The target was a nitroreductase family deazaflavin-dependent oxidoreductase from Actinomycetes.

Target sequence: MTNDRKRPGQATRAFNRFARTLAGKRAMPVWALVHHVGRTSGKAYATPVAVLPAPDAFYVALPWGRGTDWVRNLRAAGGGRMVWKGTTYDVSEPTFVEKAEVLAIADPFRRQVLTRWALSDFLRVRRVPAGRF

Starting minibinder: SSKLLEKYFKEFVESMSDEELEEIFKAFENGPSEPELIKRMKEANFSEPQALMFIMFMELFEKHNYRFFYKLRQ

Modelled complex:
């Protein structure tokens, strides 16, 4: 075991400090906001997610797995809305997909990330611009 | 675009103290424990996009030879 365990979170704390400066930035190409509704509560929620866009879809990496509340809510409703780069999209057909499908549409840098890191869970949603806004 | 991600990566590096950068360098020398790092980010209440951004930044440290960026700060 390395000494990194004795100093957990220095890189994490540095990133958290930096991430606060990102909170106000609207043009984040790696994330989107998912609007979803709680199955039991009926309440509306908005959850930021990491996306890789394709012409007719969003692919979403799920580092916290398939069972997070936003994933379960989106799937129960058969879709929802996502805001990406300031545009609202209607999304539908949430489907768990294999990494190979994501690799097929990824740019070279994201292919390197996905290949080297143990990320195994991904969601695909179909997207159309809401277009009205 | 990759240019915007590179811009934010540079801003991240510039926001770090020398001590924090040394901890990043040390983690790379010992090899990251990827499952352990992901677990620690979740425990630190990272959002999923923050965790993915951090992973991409770690790859950018390797891609750009993080010593080069470190020397630019010196």
């Amino acid at each position: 075991m390395t000494n990194d365990r004795k100093r957990p979170g220095q890189a994490t704390r540095a990133f958290n400090r930096f991430a606060r400066t990102l909170a106000g930035k609207r043009a984040m190409p790696v994330w989107a906001l998912v609007h979803h509704v709680g199955r039991t509560s009926g309440k509306a929620y908005a959850t930021p997610v990491a996306v890789l866009p394709a012409p007719d879809a969003f692919y979403v990496a799920l580092p916290w797995g398939r069972g997070t509340d936003w994933v379960r809510n989106l799937r129960a409703a058969g879709g929802g809305r996502m805001v990406w780069k300031g545009t609202t999209y209607d999304v539908s057909e949430p489907t768990f997909v294999e990494k190979a499908e994501v690799l097929a549409i990824a740019d070279p840098f994201r292919r390197q990330v996905l290949t080297r890191w143990a990320l195994s869970d991904f969601l695909r949603v179909r997207r159309v611009p809401a277009g009205r806004f | 675009s990759s240019k915007l991600l590179e811009k934010y990566f540079k801003e991240f590096v510039e926001s770090m103290s020398d001590e924090e950068l040394e901890e990043i360098f040390k983690a790379f020398e010992n090899g990251p424990s990827e499952p352990e790092l992901i677990k620690r980010m979740k425990e630190a209440n990272f959002s999923e996009p923050q965790a993915l951004m951090f992973i991409m930044f770690m790859e950018l440290f390797e891609k750009h030879n993080y010593r080069f960026f470190y020397k630019l700060r010196q």

All structures and binding outcomes here came from computation, not experiment.

The first mutant combined S17Q, R40L and E48Y, and its predicted binding was, in short, far worse. It could not be placed reliably on the target. Of the replaced residues, only Glu48 had made steady contacts, hydrogen bonding to the target's Trp70 and the backbone of Trp64, so its loss was the likeliest cause.

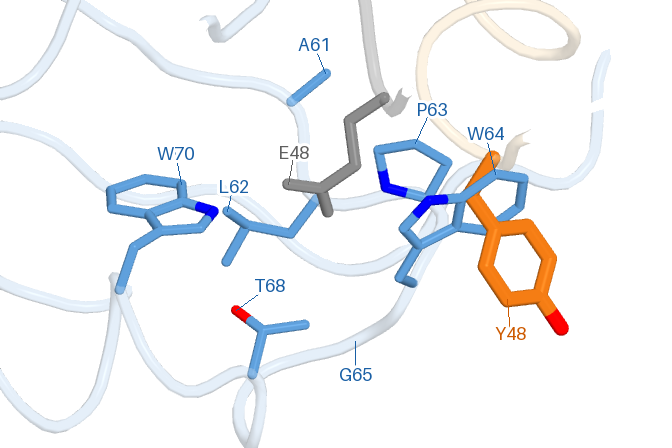
E48Y overlaid on the earlier pose, with the old side chain gray, the new one orange, and target residues including Pro63, Trp64 and Trp70 blue. The close-ups each come from a single predicted structure, whose polar contacts are dashed; the text counts only contacts that most of the models share.

With E11Q, F12L and K42R in place, the binder was predicted to hold the target more loosely. Gln11 gave up a contact with target Phe18, and Leu12 no longer reached target Phe15, while Arg42 stayed against target Trp64. Thinner coverage of the phenylalanines probably hurt.

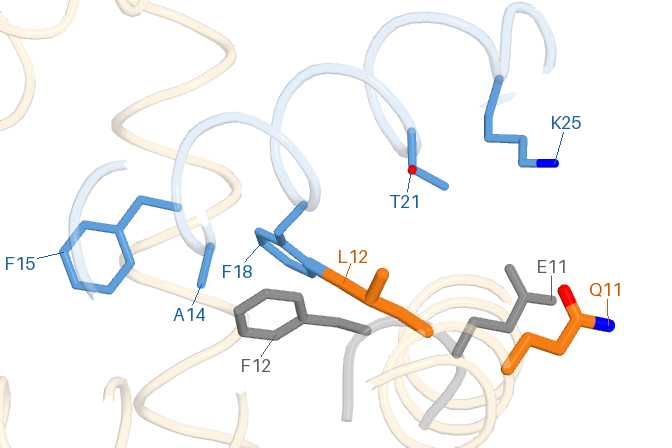
F12L and E11Q near target Phe15 and Phe18.

Pairing E48R with M56F led to a large predicted affinity loss and no dependable binding mode. Arginine reversed the charge of the binder's hydrogen-bonding Glu48, while phenylalanine replaced a flexible methionine beside target Val30 and Phe109. Suspicion again fell on position 48, although neither mutation was tested alone.

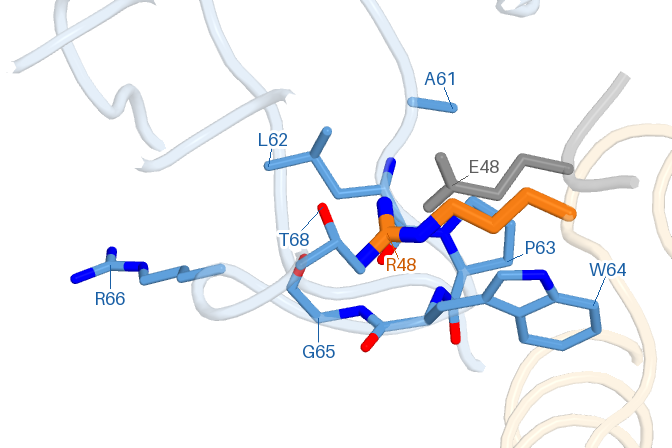
E48R overlaid on the earlier pose, near target Pro63, Trp64 and Arg66.

Modelled binding after A27E and F46Y was on par with that of the current lead. Glu27 gained hydrogen bonds to the target backbone at Gln10 and Ala11. Tyr46 kept its backbone hydrogen bond to target Trp64 but lost the packing against Thr12 and Phe15. The effects may have cancelled, and neither mutation was kept.

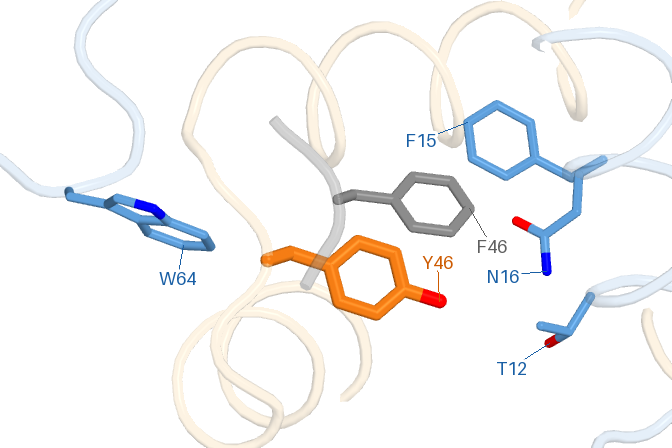
F46Y near target Thr12, Phe15 and Trp64.

As for the L37E and L52M mutant, it was expected to bind far worse, and its position on the target was uncertain. Leu37 had rested on target Trp117, and Leu52 on target Ala50, Ala61 and Pro63. A new charge or a reshaped side chain may have suited these nonpolar surfaces poorly.

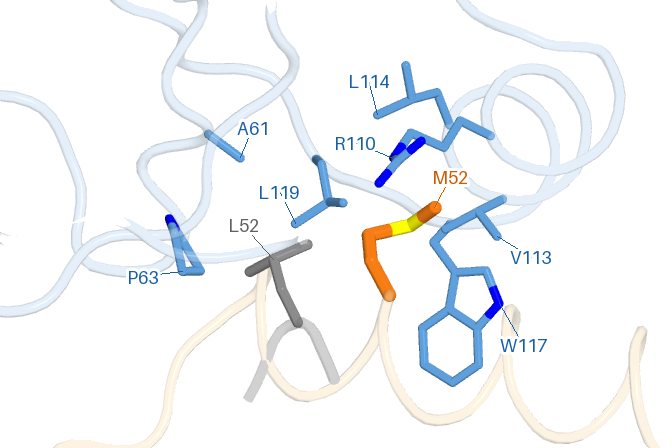
L52M overlaid on the earlier pose, near target Ala61, Pro63 and Trp117.

For A27I, R40Y and L52P, the prediction came down to two words: far worse. No convincing complex emerged. Only Leu52 had steadily touched the target, and proline, which lacks a backbone amide hydrogen, probably disturbed helix 4, the binder's main contact helix.

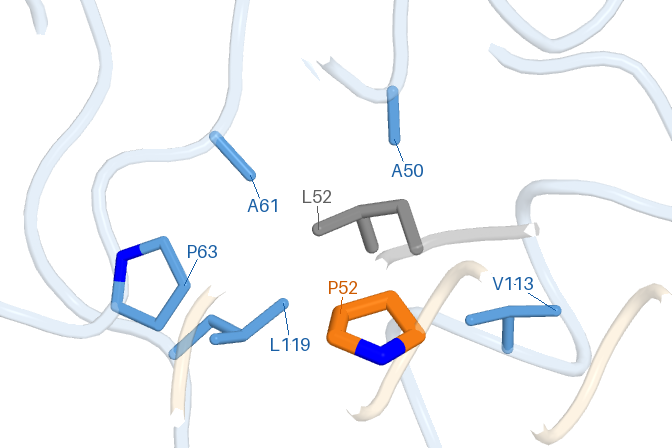
L52P near target Ala50, Ala61 and Pro63.

Once E34R, I38M and K63R were introduced, the binder was predicted to bind more tightly, and this mutant replaced the starting design as the current lead. In a shifted pose, Met38 lay on target Trp117, whereas isoleucine had touched Trp64. Arg63 reached target Phe109, where lysine had made no steady contact. Arg34 kept a contact with target Trp117 and added Arg116, despite their like charges. The new packing plausibly outweighed that repulsion, but no single mutation could be credited.

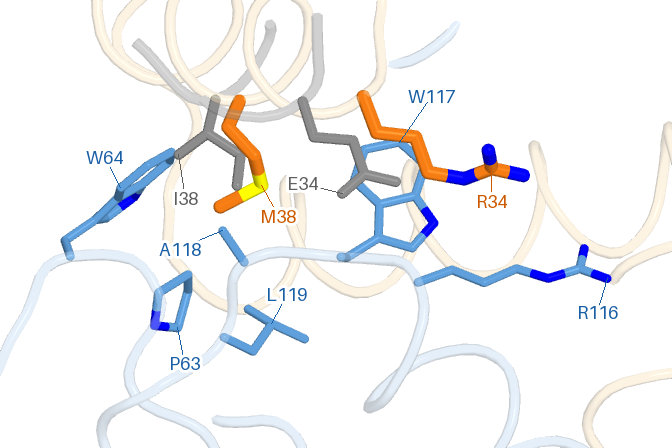
I38M and E34R near target Trp64, Arg116 and Trp117.

Adding M53K and L60R brought a steep drop in predicted affinity and left no trustworthy pose. Met53 had nestled against target Leu22, Met28 and Trp31, and Leu60 against target Phe109. Burying charges on these hydrophobic patches was probably too costly.

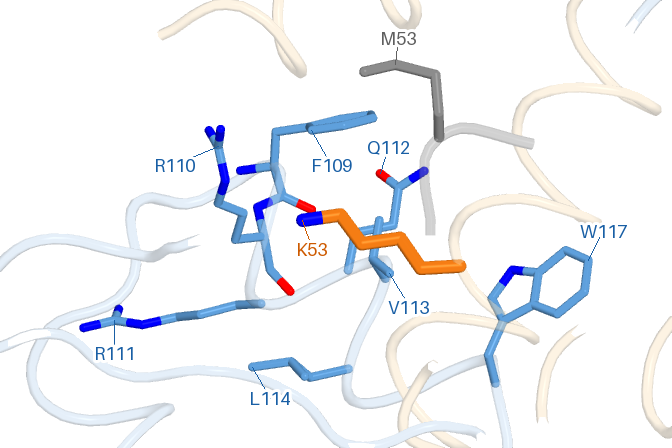
M53K overlaid on the earlier pose, with target Phe109, Arg110 and Val113 drawn.

After N30I and R63A, computed binding was far weaker than that of the current lead. Binder position 30 made no steady contact either way, while Ala63 lost the contact with target Phe109. The salt bridge from binder Glu23 to target Arg13 also disappeared. This suggested that Arg63 mattered, though an indirect effect of Ile30 remained possible.

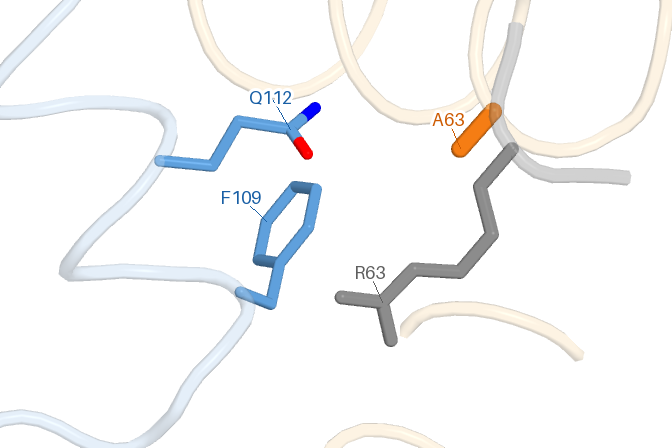
R63A near target Phe109 and Gln112.

Here was the outcome for L5M, R34L and S47I: much poorer predicted binding, with no well-defined complex. Leu5 had contacted target Phe109, Arg34 had lain along target Arg116 and Trp117, and Ser47 had only grazed target Trp64. These contacts did not single out a cause.

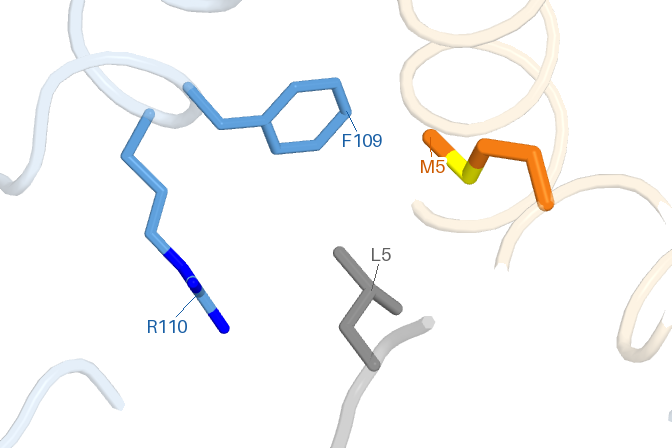
L5M overlaid on the earlier pose, near target Phe109 and Arg110.

For P49A with M56Y, the prediction was, in a word, better, and both mutations joined the current lead. Met56 had touched only target Phe109. Tyr56 also reached target Val30, Trp31, Arg110 and Val113, and hydrogen bonded to Arg110, as suits a broad ring with a polar tip. Ala49 kept its contact with target Pro48 but left Trp31, and the pose shifted. Tyrosine looked the likelier contributor, but the two were not separated.

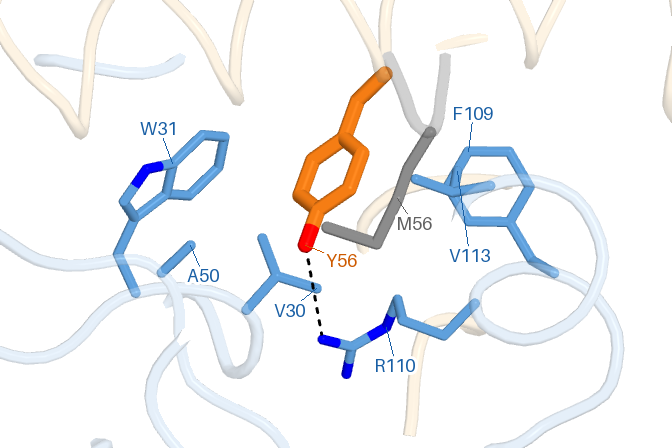
M56Y among target Val30, Trp31, Phe109, Arg110 and Val113.

With E48H and I55Y installed, the modelled grip on the target became much looser. His48 still hydrogen bonded to target Trp70, and Tyr55 stayed on target Trp117 while trading Val113 for Pro63 and Leu119. Local contacts did not explain the drop, though farther away the binder's Ser2 and Leu5 lost interactions.

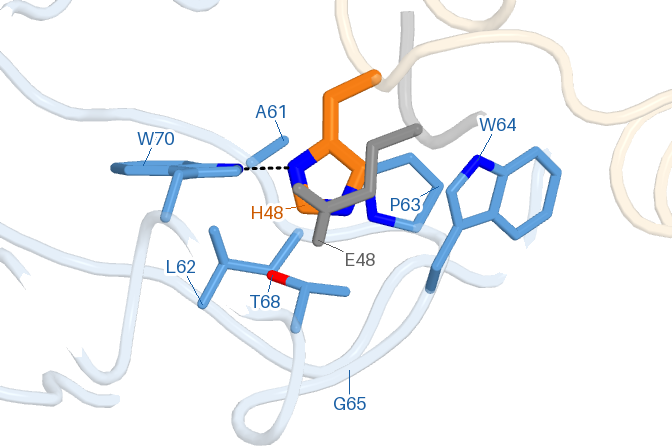
E48H near target Leu62, Pro63, Trp64 and Trp70.

The combination of S33T, F57L and E59V produced a large loss of predicted affinity. Glu59 had hydrogen bonded to target Gln112 and Trp117 and formed a salt bridge with Arg116, all of which vanished with valine. As the pose shifted, Leu57 kept target Phe18 but exchanged Ala14 and Phe15 for Leu22. Thr33 made no steady contact, so the other two mutations were the likelier causes.

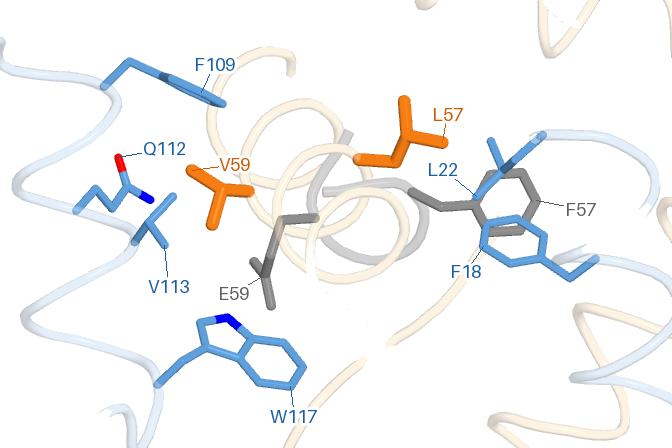
E59V and F57L, with the old binder overlaid on the new pose, near target Phe18, Gln112 and Trp117.

Expected binding after S2A, P35K and E59V fell far below that of the current lead. Val59 again lacked glutamate's polar bonds, and Ala2 lost serine's hydrogen bond to target Asp107, while Lys35 had no steady partner. Losing polar contacts on two binder helices may have compounded the damage.

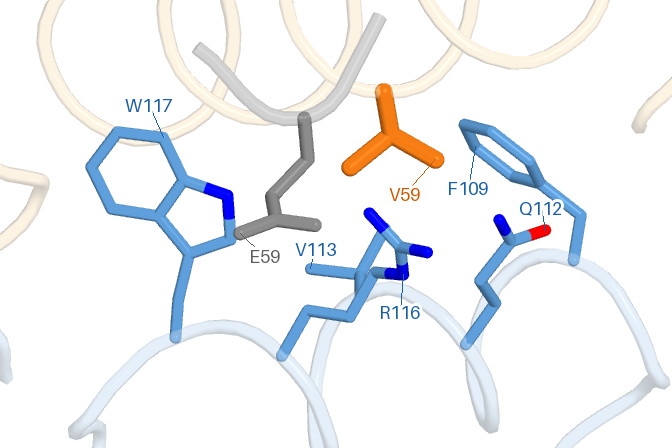
E59V near target Gln112, Arg116 and Trp117.

As for Y8L, E22K and F57L, that mutant was predicted to bind worse. Leu8 retained target Met28 but lost Lys25, and Leu57 retained only target Phe18. Binder position 22 stayed out of steady contact. The leucines apparently covered less surface than the aromatic rings had.

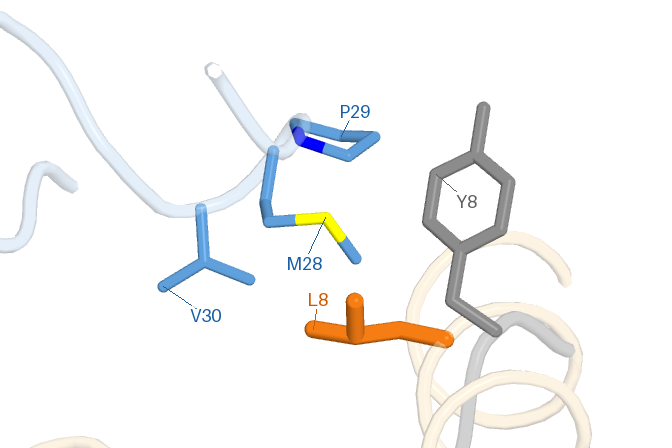
Y8L, with the old binder overlaid on the new pose, near target Met28, Pro29 and Val30.

The one-word prediction for M16L with E59V was worse. Binder position 16 only brushed the target before and after, which pointed to Val59 and its missing hydrogen bonds and salt bridge. The drop was smaller than in the other E59V mutants, suggesting that their accompanying mutations had added harm.

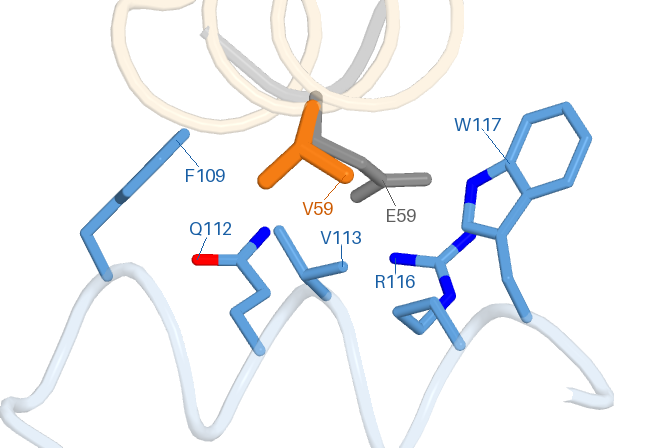
E59V among target Phe109, Gln112, Val113, Arg116 and Trp117.

The best design overall carried E34R, I38M, P49A, M56Y and K63R. It had a confidently modelled interface and was predicted to bind far better than the start.

Final sequence: SSKLLEKYFKEFVESMSDEELEEIFKAFENGPSRPELMKRMKEANFSEAQALMFIYFMELFERHNYRFFYKLRQ

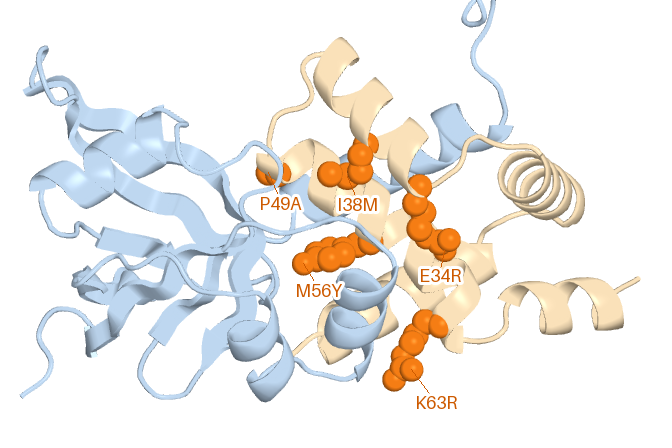
The final complex, with the target pale blue, the binder pale orange and the mutated side chains as orange spheres.

The predictions favored a binder anchored by helix 4, with hydrophobic packing flanked by specific polar bonds. Because mutations came in groups, each positional preference remained an inference. Glutamate suited binder position 48, beside target Trp64 and Trp70, and position 59, beside target Gln112, Arg116 and Trp117. The gains came with tyrosine at 56 reaching target Trp31 and Arg110, alanine at 49, arginine at 63 on target Phe109, and long side chains at 34 and 38 over target Trp117.

The models also favored aromatic rings at binder positions 12 and 57 against target Phe18 and at 8 against target Met28, along with nonpolar side chains at 37, 52, 53 and 60. They disfavored charges on those nonpolar sites, proline at 52, shrinking the aromatic rings to leucine, and the tested replacements of either key glutamate.